The target was a DUF3710 domain-containing protein from Frankiaceae, and its sequence may represent a single domain. The site centred on a β-strand with a backbone available for pairing, bordered by loops and helical residues.

Target sequence: MAFGRRRRQEADEAAFHDDELESGEHFTGEPEGPYDVTKAPRDDVQRLDVGALRVPALEGVQIQFQVEEATGRPMSVVIADGQSAMELAVFAAPKTRGLWEDVRAEIVEQLESTGGAPRTVDGRYGRELELALPTPVPGQLVPGRMIGVDGPRWFVRAVMTGPGAMDPREAPLLEETLRRLIVVRGDEAMPVRDPLPLKLPKEVTDHVEGGEGADPAGTGTESTSGRPQMPVPGARIAELR

Starting 74-residue minibinder: MEKKIVTFKIPLGSSKSSKAFKKAYKKFLELKKKHKLLEFSEFFINLNFDGTFDFFILGMVLATEEEEKEIKSL

The predicted pose of the binder on its target:
């Protein structure tokens, strides 16, 4: 007779405790990022403006853009330290709640339904996933670590491969990049889970001096400075859309 | 006859200018159409600290030794 009522009351009390814990703490000026642009600290970190993200330009990392074949536009940013890679993607999220918990559960369910065995673990950013990531070679998988961070109207997904996926101490510069990342959501209405727009930095112009260009890096498949490890993460995660 | 997993990077040039992006991107599309071994490859832009761009193709494919040589010659 009053089953729904009783359950509603218990949910309200649980929600009250959750409200206390989650109210603003994940979205406010934390000592570490990713930060919302409105809450970012005033620090001396140089960052590249790539649209929805301001990416720390740390010495010893390479900043790469994965370009969507159909449009020729950047779809994600890859930060590489020569051994590990971290793919950053950022998405629109609701005003009233984060996305990571639901996205994480969906990914776990999908992987388990196909014989995978992802592990939910505790990390610096809360619940993280240890998982096997697909490669462009069918049936080939590599270990990865997926981190989700919720902010006001945005959700950042970081996917790490290489030694840093196994042990964060192996990729200190990639960890620092994530801790100092700034997200620029803007005010535009966007469908939930749509990717936020990324752009190439405007700081580079046609008249940049030093005309020798970068070494073409004919140094082999592994040896380029900051080259991300293959495979490209996130092919199976495209269901976030 | 034996196939192995081959990872590859194909440089498409380096530039001080974002205008070179269109040329490198067109070359990527042409190579991808022309070579089945590049079907699942992707186009990347590396931003150097001096503000120049590197353009390249990254890919991974199951390939014979002869196919690997073909890719490396691109």
């Amino acid at each position: 007779m009053a089953f729904g009522r009783r359950r509603r009351q218990e949910a309200d009390e649980a929600a009250f405790h959750d409200d206390e814990l989650e109210s603003g703490e994940h979205f406010t000026g934390e000592p570490e990022g990713p930060y919302d642009v409105t809450k970012a600290p005033r620090d001396d970190v140089q960052r590249l403006d790539v649209g929805a993200l301001r990416v720390p330009a740390l010495e010893g990392v390479q900043i790469q853009f994965q370009v969507e074949e159909a449009t020729g536009r950047p779809m994600s940013v890859v930060i590489a330290d020569g051994q590990s890679a971290m793919e950053l993607a950022v998405f629109a999220a609701p005003k009233t709640r984060g996305l990571w918990e639901d996205v994480r559960a969906e990914i776990v369910e999908q992987l388990e339904s196909t014989g995978g065995a992802p592990r939910t673990v505790d990390g610096r950013y809360g619940r993280e996933l240890e998982l096997a990531l697909p490669t462009p070679v069918p049936g080939q998988l590599v270990p990865g670590r997926m981190i989700g961070v919720d902010g006001p109207r945005w959700f950042v997904r970081a996917v790490m491969t290489g030694p840093g996926a196994m042990d964060p101490r192996e990729a200190p510069l990639l960890e620092e990049t994530l801790r100092r990342l700034i997200v620029v959501r803007g005010d535009e209405a966007m469908p939930v889970r749509d990717p936020l727009p990324l752009k190439l930095p405007k700081e580079v112009t046609d008249h940049v001096e030093g005309g020798e260009g970068a070494d073409p890096a004919g140094t082999g498949t592994e040896s380029t400075s900051g080259r991300p490890q293959m495979p490209v993460p996130g092919a199976r995660i495209a269901e976030l859309r | 006859m034996e196939k192995k997993i081959v990872t590859f990077k194909i440089p498409l040039g380096s530039s001080k200018s974002s205008k070179a992006f269109k040329k490198a991107y067109k070359k990527f599309l042409e190579l991808k159409k022309k070579h089945k071994l590049l079907e699942f490859s992707e186009f990347f832009i590396n931003l150097n600290f001096d503000g120049t761009f590197d353009f390249f193709i990254l890919g991974m494919v199951l390939a014979t030794e002869e196919e690997e040589k073909e890719i490396k010659s691109l």

Initially, the binder's second strand paired with the target strand, with binder F43, I45 and L47 hydrogen-bonded to the backbone of target V67, F65 and I63, respectively. The binder's first helix met the target loop around E69, and its third strand reached target T135–V137. All structures and binding outcomes here were computational predictions, and none was measured. Each step made changes to the binder and was compared with the parent sequence, the best design up to that point.

Step 1 made K9M+F44T+I45M. Binder K9 had no persistent contact, F44 lay against target Q66, and I45 against target F65, V67 and L200. The variant was far less likely to bind, by the model, and was discarded. It could not be placed reliably on the target. Altering two neighbours in the pairing strand may have disrupted the interface, although the individual effects were not separated.

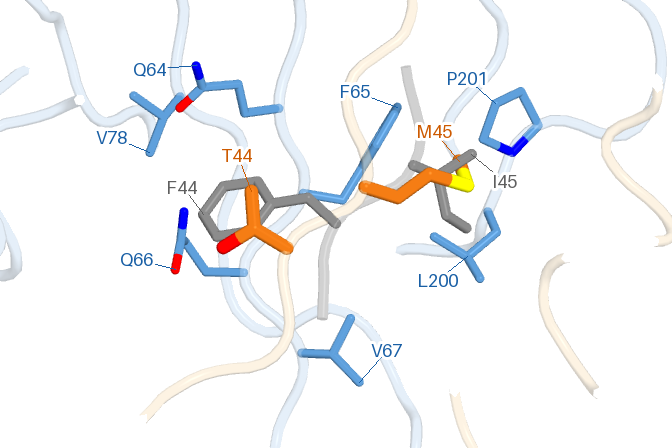
I45M and F44T near target F65, Q66, V67 and L200, with old side chains gray, new ones orange and target residues blue. These views use one predicted model apiece and draw its polar contacts as dashes; the text counts only contacts that most of the models share.

Step 2 tested Y25R+F56W. Binder Y25 rested on target V67 and G72 and hydrogen-bonded to the E69 backbone, while binder F56 grazed target Q64. Predicted affinity decreased, so the parent sequence was kept. R25 bonded to the backbone of target E69 and A70 but left V67, and W56 found no lasting partner. Despite new peripheral contacts, the backbone bond between binder F43 and target V67 disappeared, suggesting that weaker strand pairing outweighed the gains.

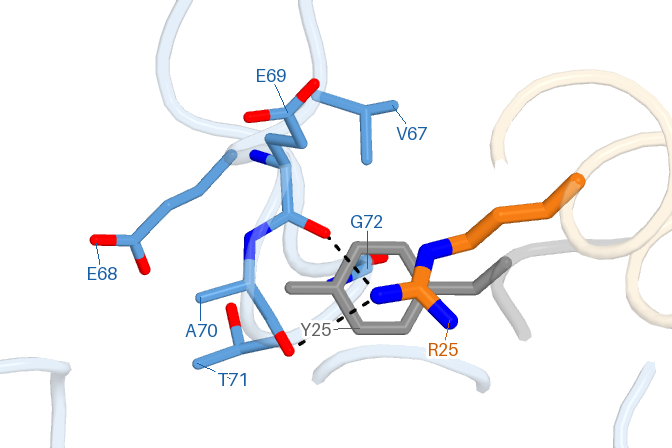
Y25R beside target V67, E69, A70 and G72.

Step 3 introduced F43M+I45V in the pairing strand, where binder F43 contacted target V67 and I45 contacted target F65, V67 and L200. This design was superior by the score and became the parent sequence. Both backbone pairings survived, M43 still met V67, and V45 retained F65 and L200. The binder shifted, bringing its helix residues F21 and F28 against target V67 and E69, respectively. The smaller side chains may together have let the helix settle closer.

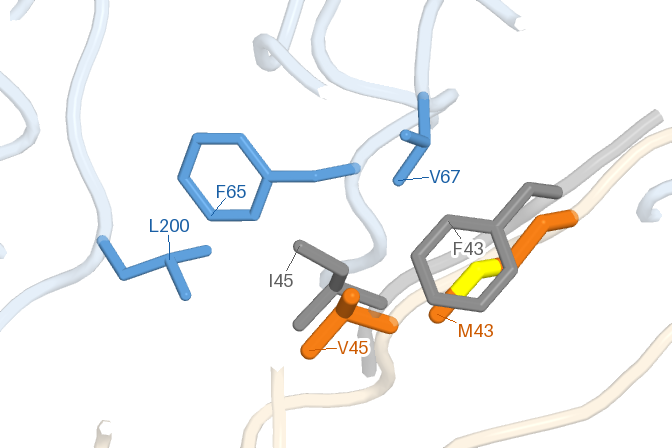
I45V and F43M with target F65, V67 and L200.

Step 4 made the single change N46Q, at a binder strand position touching target Q64. Predicted affinity increased, and the change was carried forward. Q46 hydrogen-bonded to Q64 and also reached target Q62. The extra methylene probably let its amide meet a polar partner across the paired strands.

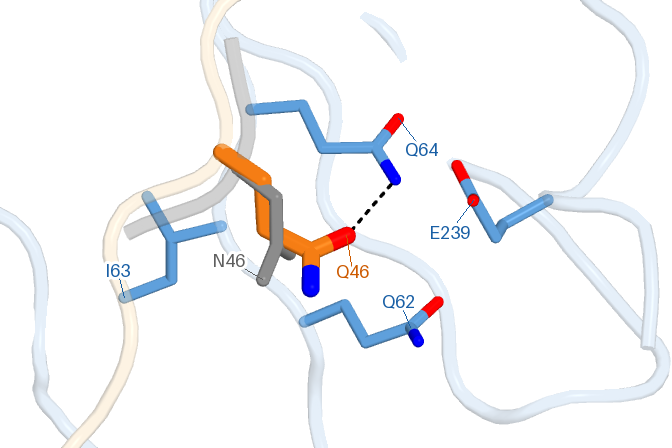
N46Q opposite target Q62 and Q64.

Step 5 tested V45Y. Binder V45 paired with the backbone of target F65 and touched target L200. The variant was markedly inferior by the score and was dropped. Y45 kept the pairing and contacted target F65, V67, L200 and P201, while binder L47 reached target V204. These added contacts did not explain the loss, but a large ring with a polar hydroxyl may have fitted poorly in this hydrophobic space.

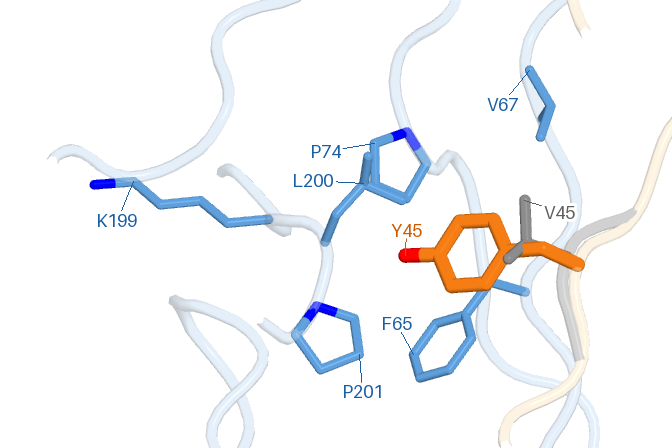
V45Y among target F65, V67, L200 and P201.

Step 6 combined F28H+L47M+F56Q. Binder F28 lay against target E69, L47 against target F65 and P201, and F56 against target Q64. By the model, the result was less likely to bind, and the parent sequence stood. H28 lost steady contact, M47 moved toward target L48 and I63 while keeping its backbone bond, and Q56 only brushed Q64. Binder Q46 also lost target Q62, although L29 gained target E69. Reduced aromatic packing was a plausible cause, but no single change could be blamed.

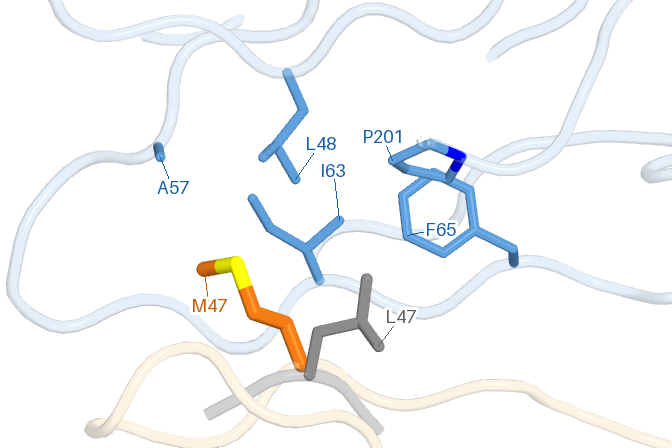
L47M with target L48, I63, F65 and P201.

Step 7 made I5V+S18T, where binder I5 touched target V137 and S18 skimmed target E203. Predicted affinity was essentially unchanged, and neither change was retained. V5 preserved the V137 contact and T18 met target L200, suggesting that these peripheral positions tolerated small differences in size.

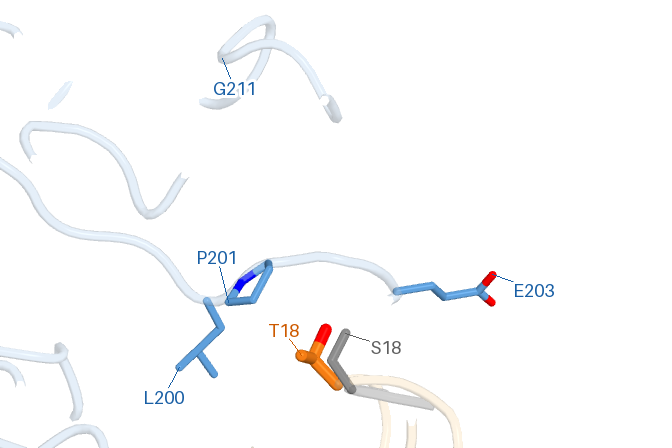
S18T near target L200 and E203.

Step 8 introduced T7R at a binder position in the first strand that contacted target L240. The variant was about equal by the score and was not adopted. R7 formed a salt bridge with target E239 in place of that contact. Such an ion pair, if exposed to water, may have added little net benefit.

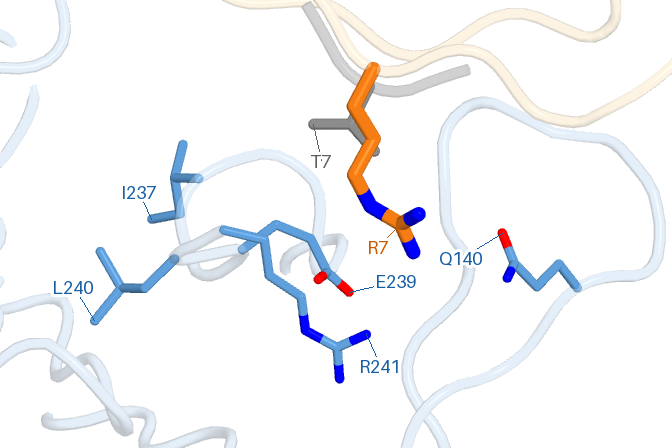
T7R beside target E239 and L240.

Step 9 tested S18P, replacing the binder serine that marginally touched target E203. The model found binding about as likely as before, so the parent sequence remained. P18 merely grazed target P201, consistent with a minor role for this position.

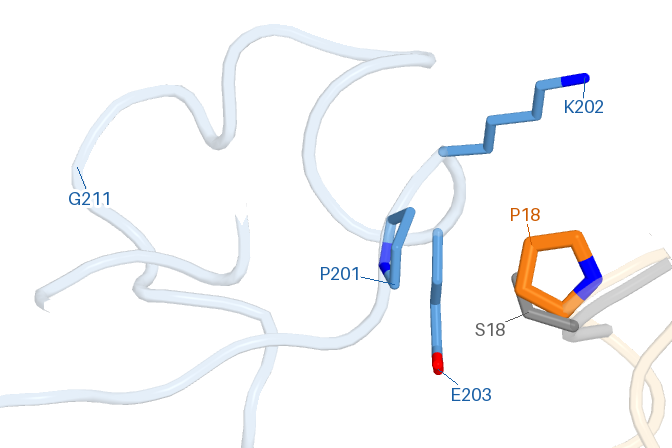
S18P near target P201 and E203.

Step 10 combined F21L+Y25H+V61M. Binder F21 contacted target V67 and L200, and V61 brushed target V137. Binder Y25 lay against target V67, E69 and G72, bonding to the backbone of the latter two. The combination was more likely to bind, by the model, and became the parent sequence. L21 kept both partners, H25 kept the E69 backbone bond and the G72 contact, and M61 remained marginal. Binder S18 and F53 gained target L200 and binder F44 gained target L240, while binder Q46 lost target Q62. Smaller helix side chains may have improved the overall fit, but no change was isolated.

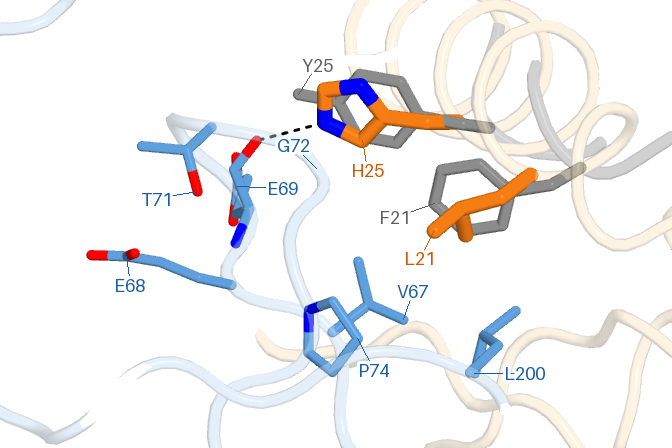
Y25H and F21L with target V67, E69, G72 and L200.

Step 11 made K19Y+E42K+L47V. Binder K19 lacked a regular partner, E42 hydrogen-bonded to target Q66 and formed a salt bridge with target R236, and L47 touched target L48. Predicted affinity hardly moved, and the variant was set aside. Y19 remained unengaged and K42 only grazed Q66. The binder shifted, and its F44 and L58 left target L240. V47 kept its backbone pairing and added target F65 and P201, which may have offset the losses, or the salt bridge may have contributed little.

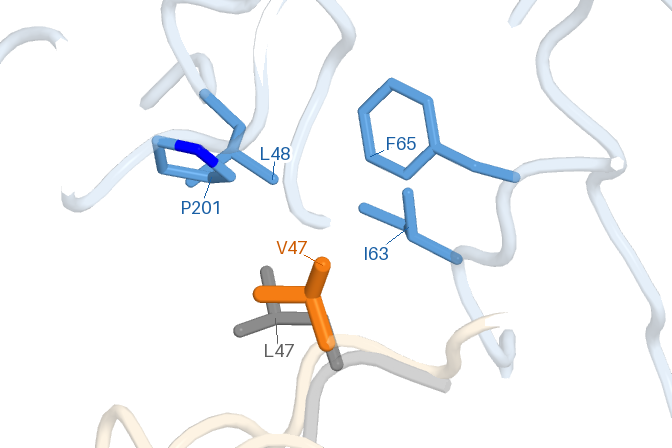
L47V with target L48, I63, F65 and P201.

Step 12 tested K19R+L29M in the binder helix, where K19 had no stable contact and L29 skimmed target E69. The design was comparable by the score and was not carried forward. R19 stayed free of the target, and the fuller contact between M29 and E69 apparently added little.

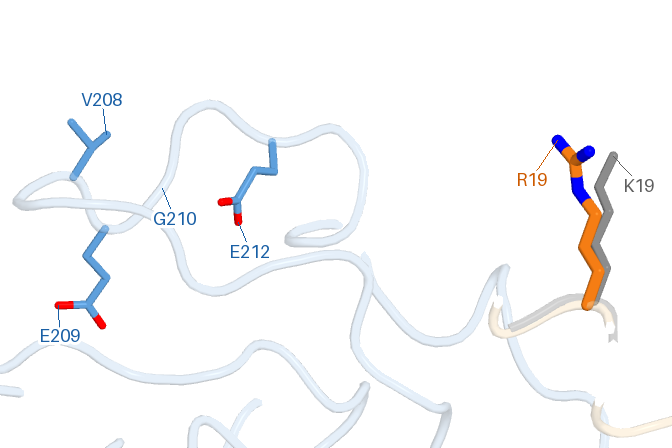
K19R with target V208, E209, G210 and E212.

Step 13 paired L47V+L62R. Binder L47 touched target L48 and bonded to the target I63 backbone, while binder L62 brushed target V137. The modelled likelihood of binding stayed similar, leaving the parent sequence in place. V47 again added target F65 and P201, and R62 lay against V137. Binder Q46 and F49 gained contacts, but F44 lost target L240, so gains and losses may have cancelled.

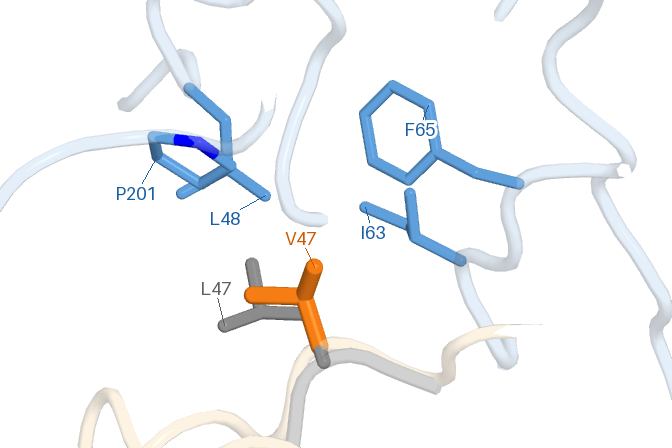
L47V among target L48, I63, F65 and P201.

Step 14 introduced L29R+F44L+G51A. Binder L29 grazed target E69, F44 contacted target Q66 and L240, and G51 had no consistent partner. Predicted affinity decreased sharply, and the variant was rejected. No dependable binding arrangement emerged. As in step 1, F44 had been replaced, which suggested that its ring mattered, although the other changes, including removal of a flexible glycine, could have been responsible.

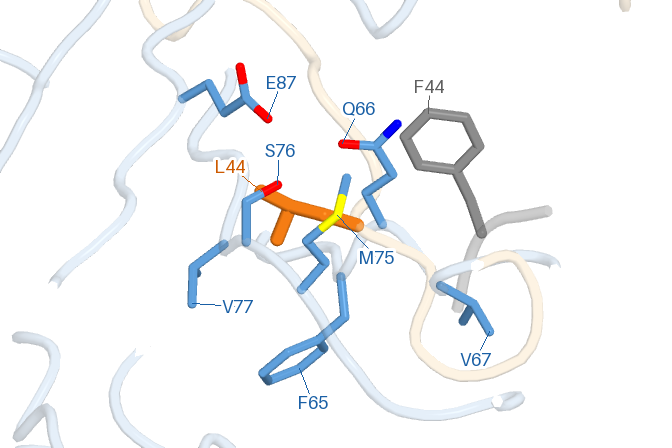
F44L near target F65, Q66 and V67, with the variant superimposed on the parent sequence's pose.

Step 15 made K16L+K22I, replacing two binder lysines without steady target contacts. The variant was level with the parent sequence by the score and was not kept. L16 only brushed target E203 and D206, and I22 made no lasting contact, so both probably lay outside the main interface.

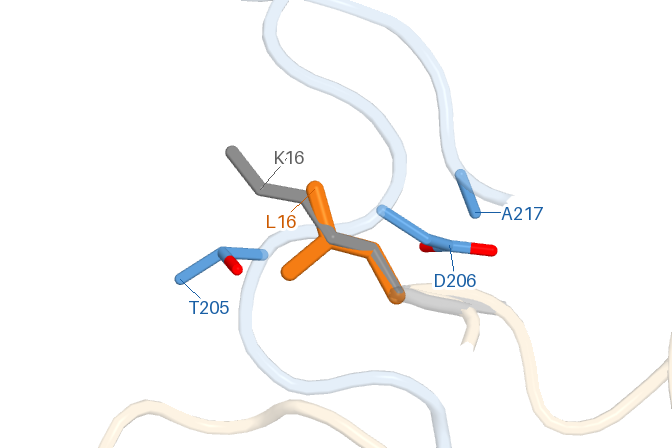
K16L near target T205, D206 and A217, with the old binder superimposed on the new pose.

The best design came from step 10 and carried F21L+Y25H+F43M+I45V+N46Q+V61M. It was far superior to the start by the score, and its interface was predicted with confidence.

Final sequence: MEKKIVTFKIPLGSSKSSKALKKAHKKFLELKKKHKLLEFSEMFVQLNFDGTFDFFILGMMLATEEEEKEIKSL

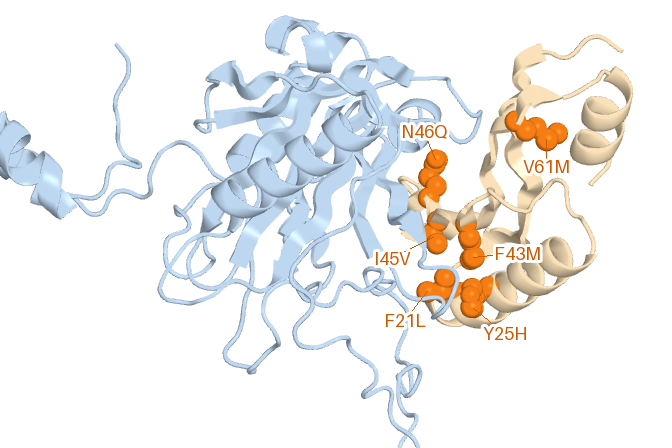
The final complex, with the target pale blue, the binder pale orange and side chains differing from the start as orange spheres.

Overall, the predictions favored a binder strand whose positions 43, 45 and 47 paired with the backbone of target V67, F65 and I63. The preferred design had methionine at 43, a compact valine at 45 facing target F65 and L200, and leucine at 47, where valine was tolerated. Between them, it had phenylalanine at 44 against target Q66 and L240, and glutamine at 46 bonding to target Q64. In the binder helix, the favored combination placed L21 on target V67 and L200, with H25, F28 and K32 engaging the target E69 loop, while binder M60 covered target T135–V137. The clearest thing to avoid was tyrosine at 45. Replacing F44 or F56 also accompanied predicted losses, though only alongside other changes. Extra peripheral contacts, whether charged or hydrophobic, brought little predicted benefit by themselves.